# Mutating a minibinder against an acyl carrier protein

The target is an acyl carrier protein from Actinomycetes: MPESSDRAEVFEGLAHIISNILKIPLDRITEESRITDLALVESIKLLRIAGKMERQFGIELEDDVLFQKAPLGDIANEVVALRRAARDEQRSAA

The starting design is a minibinder of 94 residues: SKKKLFELMEKLLDYLEKYAKDPEDIEVTRRAKRLVATNPNADSEMAMYLYLIASQLFEHLAKKHGLEKLSDETIEVNKELRKAYKEFEEEENQ

Predicted starting complex, target first:
Amino acid sequence: MPESSDRAEVFEGLAHIISNILKIPLDRITEESRITDLALVESIKLLRIAGKMERQFGIELEDDVLFQKAPLGDIANEVVALRRAARDEQRSAA
Amino acid sequence: SKKKLFELMEKLLDYLEKYAKDPEDIEVTRRAKRLVATNPNADSEMAMYLYLIASQLFEHLAKKHGLEKLSDETIEVNKELRKAYKEFEEEENQ
């Protein structure tokens, strides 16, 4: 299954978006990180992160996705699933 | 009370919407409005995050346009929101 390669790509993309917007080093961002712990009081930036994720991965996210205290690994899993659903819809329409 | 806090956050975001001109600001404002509208029963931690979003959006747009360019009504709602949040915080410490 190409799932592990796709997931690795997604997590790395998430980490870069977060690192760039929050100005934190990549090595502080792991799959066990919770974004609300990384952002602390910079809550408006979480909405910007969500928007960047949508554009980079071609998906639609619930507005509260980054406030749910889920580890980033779980968020990456959700992004992978949403990307696959979008791809499957394109194949079905074709 | 939490209900008054949410009413003021919605009111402030409605006023702020007319000052969001850049695509990113428009997107963040829309996400903030949806997030507040869909979480009326949010726990205290989520309520804090929502308050910070509204407050930080006010500060961001005030800096971008100049505080003097914002309507008196917008500035007054922001002051009312700060008072409502301070009361909310004091209730948590009891």

The site combines a hydrophobic patch, formed by target I44, L47 and F67, with a charged border that includes target R48, E54, R55, D63, D64 and K69. Binder helices 2 and 3 lie against it. All structures and binding changes described here are computed, not measured.

Each variant is made from the parent sequence, the best design so far, and replaces it only if predicted to bind better. Target residues are labelled as such; all others belong to the binder.

## The hydrophobic patch and the scaffold

The first variant combines A32->V with Y49->R. A32, on helix 2, grazes target L47, while Y49, on helix 3, rests against target T36 and F67. Carrying these mutations, the binder is predicted to bind worse than the parent sequence. V32 gains no contact, R49 keeps target F67 but loses target T36, and Q56 loses a hydrogen bond to the backbone of target S43. A flexible, charged side chain may fit position 49 less well than a ring.

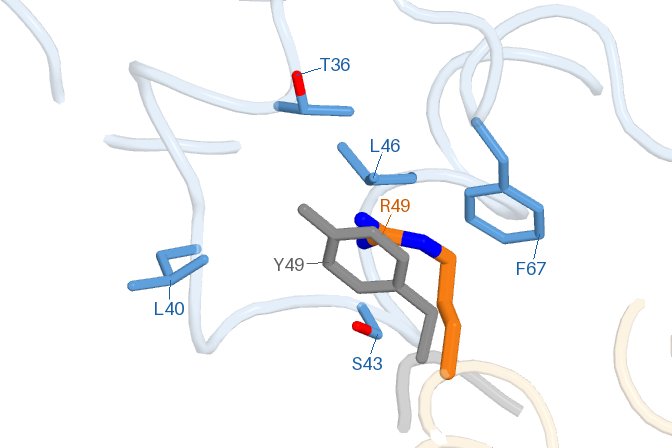
Y49->R near target T36, S43 and F67, with the old side chain gray, the new one orange and target residues blue. Only one of the repeated predictions is pictured each time, with dashes for its possible hydrogen bonds; a bond that most other predictions lack is treated as absent in the text.

Next come R31->T and I53->Q. R31, on helix 2, lies against target L47 and forms salt bridges with target E54 and D63; I53, on helix 3, contacts target S43, L47 and F67. The model's output for this pair is severely impaired binding. No reliable pose emerges, but lost charge pairing and a polar amide on the hydrophobic patch are both plausible causes.

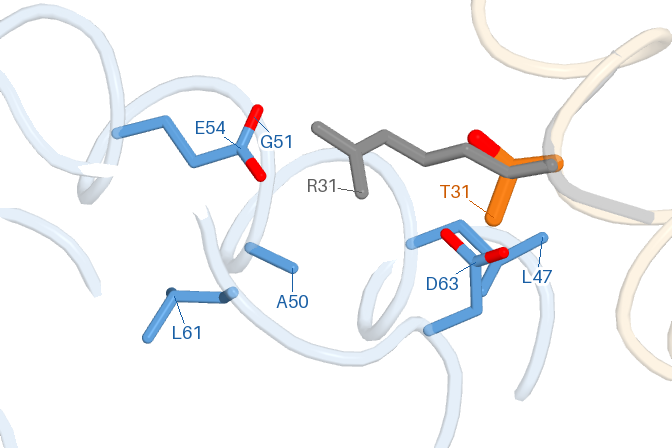
R31->T, overlaid on the parent's pose, near target L47, E54 and D63.

K18->P in helix 1 and S44->E in helix 3 replace residues with no lasting target contact. Relative to the parent sequence, predicted binding improves, and both mutations are carried forward. Neither new residue engages the target, so the contacts do not explain the gain.

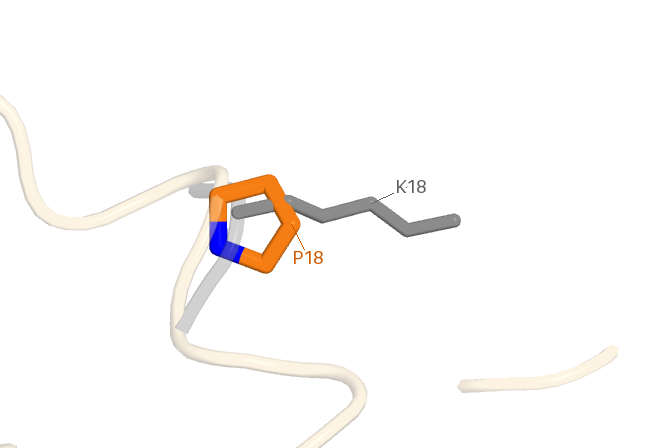
K18->P, with no target residue close enough to draw.

## The charged border and the backbone around target I44

E24->R is paired with L57->I. In the current parent, E24 on helix 2 only brushes target R48 and K52, and L57 on helix 3 leans on target I44. Owing to these mutations, the modelled complex weakens greatly. R24 sits near target R55, suggesting repulsion between like charges. I57 still meets target I44, but L52 loses its contact with target V41, so altered packing may contribute.

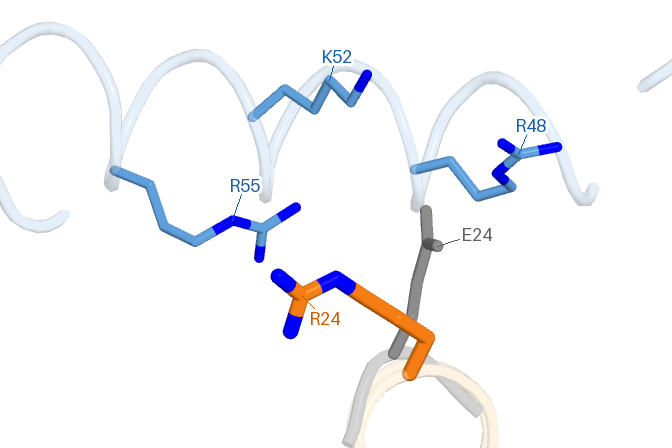
E24->R near target R48, K52 and R55.

E24->I changes the same border position, while I53->K replaces the side chain lying on target S43, L47 and F67. From the prediction, it seems that this variant binds far less strongly than the parent sequence. Its pose is uncertain. Burying a lysine charge against hydrophobic residues is a likely penalty, though its effect cannot be separated from that of I24.

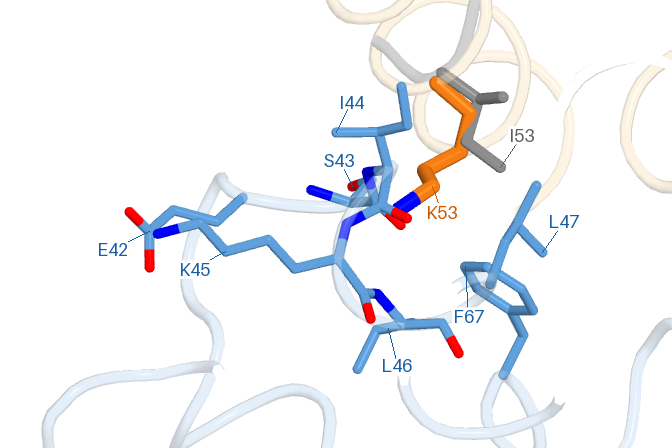
I53->K, overlaid on the parent's pose, near target S43, L47 and F67.

E27->Q and Q56->N alter polar contacts. E27, on helix 2, pairs with target R55 but lies near the like-charged target E54. Q56, on helix 3, hydrogen-bonds to the backbone of target V41, S43 and I44. Here is what the pair does: it sharply lowers predicted affinity. Q27 gains a hydrogen bond to the backbone of target L47, but loses the salt bridge. N56 touches target I44 without any of the backbone bonds, probably because asparagine is one methylene too short.

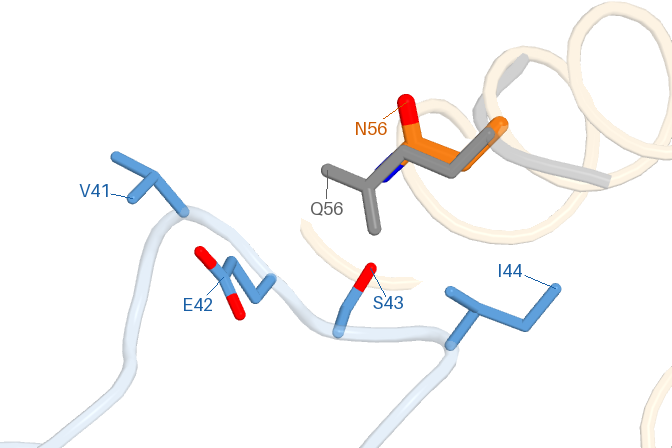
Q56->N beside target V41, E42, S43 and I44.

## Around target F67 and D63

E44->P changes a residue outside the interface, and I53->V shortens the side chain on target S43, L47 and F67. With both mutations, the binder is expected to bind worse than the parent sequence. V53 retains those partners and adds target I44, so the contacts offer no clear explanation. Proline might disturb helix 3.

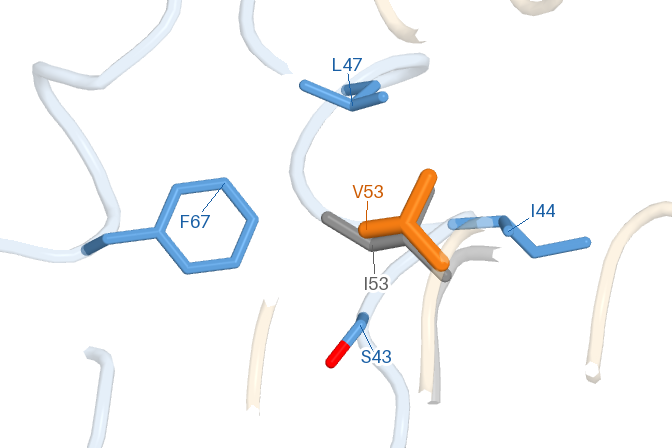
I53->V among target S43, I44, L47 and F67.

Y49->F removes the hydroxyl from the ring against target T36 and F67; K83->E reverses a charge on helix 4, which makes no steady target contact. The model reports impaired binding. F49 keeps the old partners and also reaches target L40, so added hydrophobic contact does not guarantee a gain. Either the missing hydroxyl or the charge reversal could be responsible.

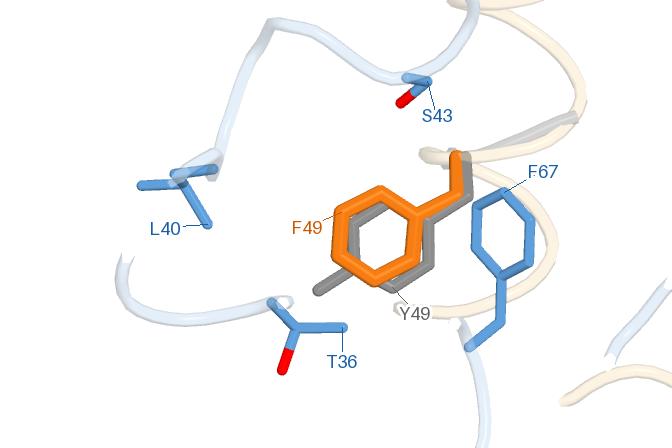
Y49->F near target T36, L40, S43 and F67.

M46->R and L57->M both lie on helix 3, where M46 covers target F67 and L57 meets target I44. Compared with the parent sequence, computed binding deteriorates greatly. M57 preserves its contact, whereas R46 leaves target F67 for a salt bridge with target D64. The new ion pair may be a poor exchange for nonpolar packing on the ring.

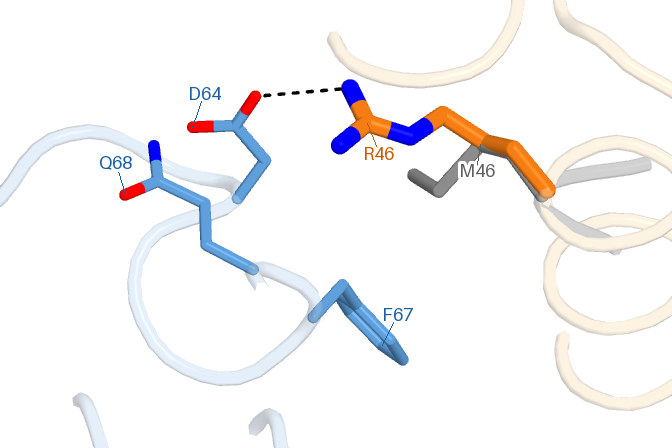
M46->R near target D64, F67 and Q68.

On helix 2, R31->A removes the arginine bridging target E54 and D63, and L35->M replaces a leucine lying against target D63, D64 and F67. As a result, the predicted complex weakens markedly. M35 keeps the same partners, but A31 touches only target L47, and R34 no longer rests against target D63. The missing salt bridges at position 31 are the likeliest cause, consistent with the earlier threonine variant.

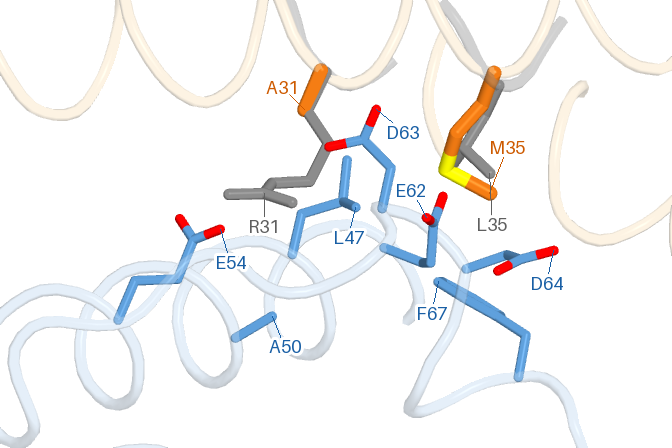
L35->M and R31->A near target L47, E54, D63, D64 and F67.

M46->S and I53->V shorten residues that both contact target F67. This variant appears, in the model, to bind far less strongly than the parent sequence. V53 keeps its partners, but S46 has no stable contact; Y49 also loses target T36, and R34 its packing against target D63. Serine is probably too small and polar to replace methionine.

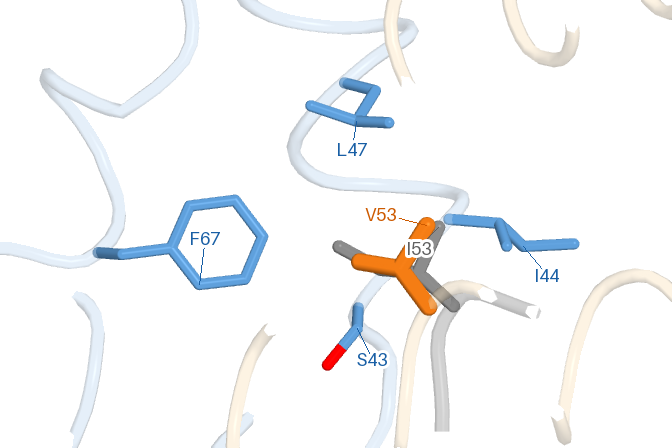
I53->V facing target S43, I44, L47 and F67.

Y49->H changes the ring on target T36 and F67, and L70->I alters a loop residue without steady target contact. Together they raise predicted affinity, and both enter the parent sequence. H49 stays on target F67 and now hydrogen-bonds to target S43. A compact polar ring plausibly suits this boundary between an aromatic side chain and a serine, although I70 may contribute.

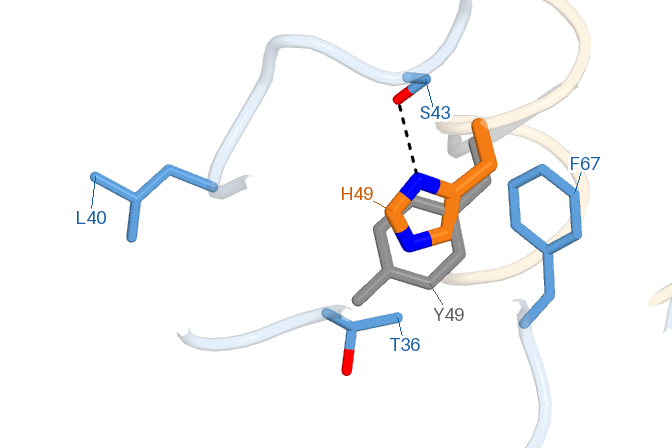
Y49->H near target T36, L40, S43 and F67.

E45->D shortens the helix 3 acid paired with target K69, while I53->V trims the residue on target S43, L47 and F67. Carrying both, the binder is predicted to bind like the parent sequence, which is retained. D45 keeps the salt bridge, and V53 loses only target F67. Valine thus seems tolerable here, suggesting that its partner mutations account for much of the earlier losses, though the parent has since changed.

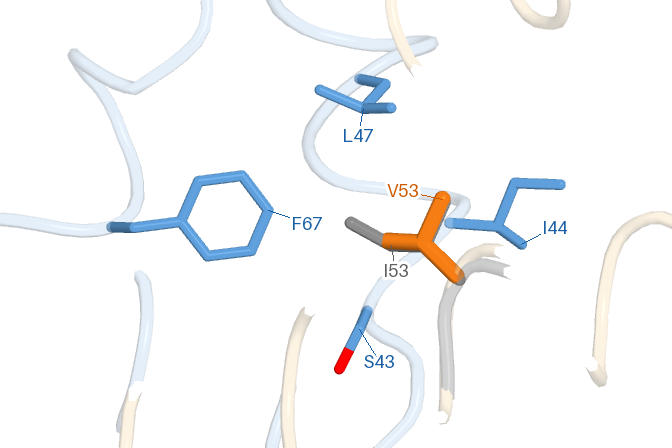
I53->V beside target S43, I44, L47 and F67.

D25->N neutralizes a helix 2 residue that skims target R48, and M46->Q replaces the methionine on target F67. The computed result is impaired binding. N25 remains marginal, while Q46 makes no lasting contact. Because glutamine is about as long as methionine, position 46 appears to need hydrophobic character as well as reach.

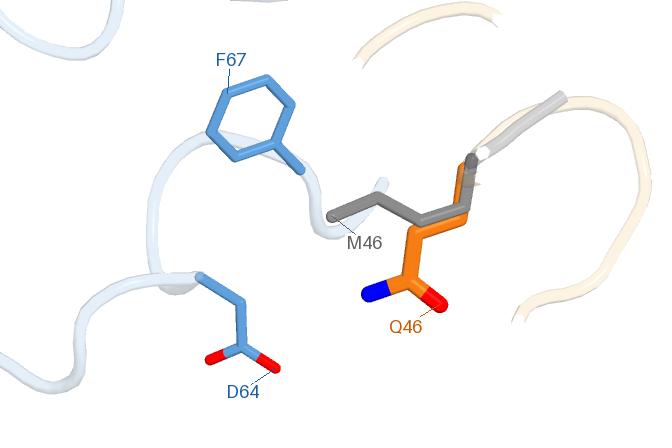
M46->Q near target D64 and F67.

## Along helix 2 and beside target V41

E27->Y replaces the acid between target E54 and R55; A47->T changes a helix 3 residue with no steady target contact. Relative to the parent sequence, modelled binding improves, and both mutations are kept. Y27 lies against target G51 and E54 and hydrogen-bonds to the latter. R31 also gains contact with target A50 and hydrogen bonds to the backbone of target L61 and E62. Relief of charge repulsion and a better-seated arginine may explain the gain, but Y27 is not tested alone.

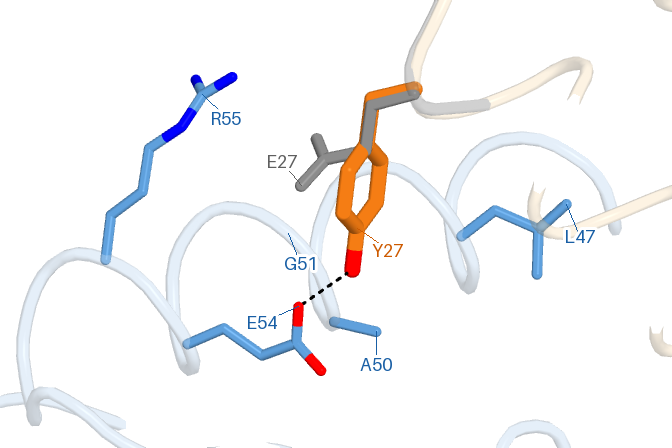
E27->Y near target A50, G51, E54 and R55.

E45->Q removes the charge paired with target K69, and L52->Y enlarges the helix 3 residue on target V41. With these changes, the complex is predicted to stay about as stable as before, and neither is adopted. Q45 hydrogen-bonds to target K69 and Y52 still meets target V41, although R31 loses target A50. Both positions may tolerate substitutions that preserve their partners.

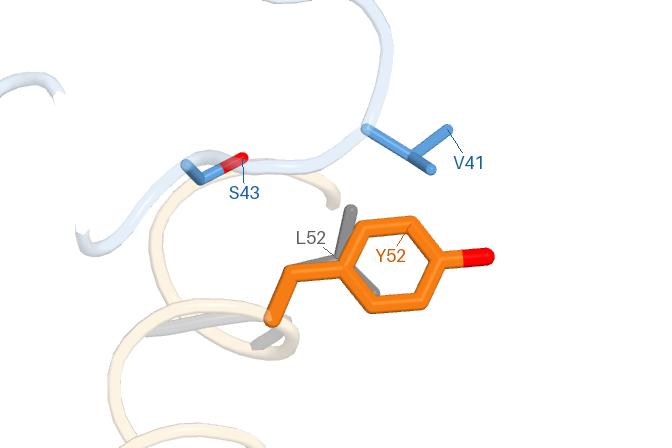
L52->Y beside target V41 and S43.

V28->W enlarges a helix 2 residue seated on target I44 and L47, while L52->M replaces the leucine on target V41. The calculation suggests that this variant binds far less strongly than the parent sequence. W28 contacts target R48 instead of the hydrophobic patch, M52 only grazes target V41 and S43, and Y27 and R31 each lose some packing. Tryptophan is probably too bulky for the valine's place, though looser contact at position 52 may add to the loss.

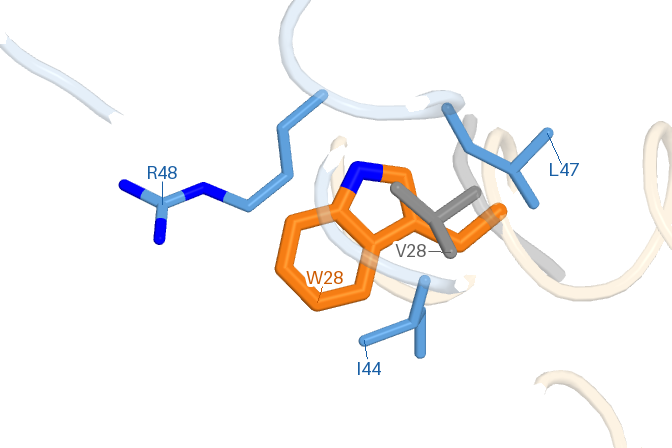
V28->W near target I44, L47 and R48.

R34->Q removes a helix 2 charge paired with target D63, and I53->V shortens the side chain on target S43, L47 and F67. Their joint effect is to lower predicted affinity. V53 retains its partners, but Q34 scarcely reaches target D63, and R31 loses packing against target A50 and D63. New links from E24 to target R48 and from T38 to target D63 apparently fail to compensate. Since valine is tolerated alongside D45, the lost R34 salt bridge is the likelier cause.

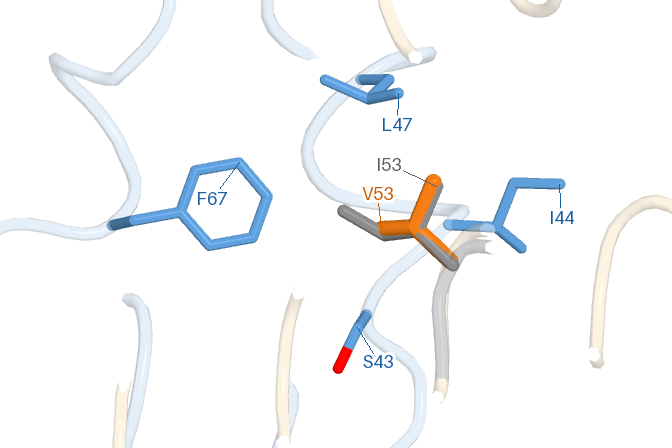
I53->V against target S43, I44, L47 and F67.

## The interface as a whole

The best design carries K18->P, E27->Y, S44->E, A47->T, Y49->H and L70->I. It is predicted to bind far better than the starting design, and its interface is modelled with confidence.

Its sequence is: SKKKLFELMEKLLDYLEPYAKDPEDIYVTRRAKRLVATNPNADEEMTMHLYLIASQLFEHLAKKHGLEKISDETIEVNKELRKAYKEFEEEENQ

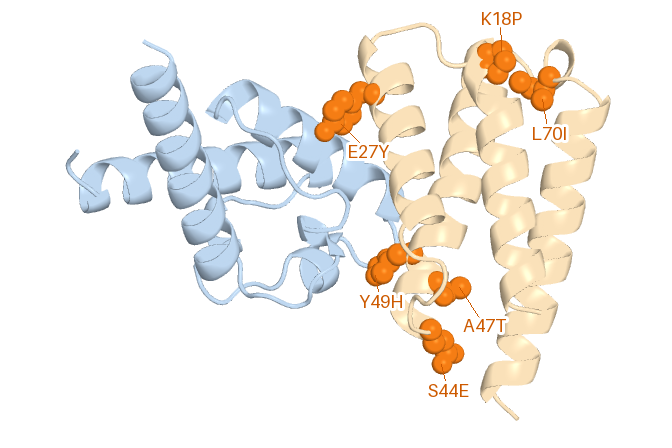
The final complex, with the target pale blue, the binder pale orange and side chains that differ from the start as orange spheres.

The predictions favor a hydrophobic center in which V28, L35, M46, I53 and L57 cover target I44, L47 and F67. Position 28 appears to need a compact side chain, position 46 a long nonpolar one, and position 53 a branched aliphatic one.

Around this center, they favor polar groups with suitable reach: arginines at 31 and 34 for the acidic patch of target E54 and D63, tyrosine at 27 for target E54, histidine at 49 for target S43, and glutamine at 56 for the target backbone. Positions 45 and 52 seem more permissive.

Because the mutations come in pairs, individual preferences remain inferences. The predictions nevertheless argue against bulk at 28, polar or charged residues at 46 and 53, a positive charge at 24, a shorter amide at 56, and removal of either arginine facing target D63.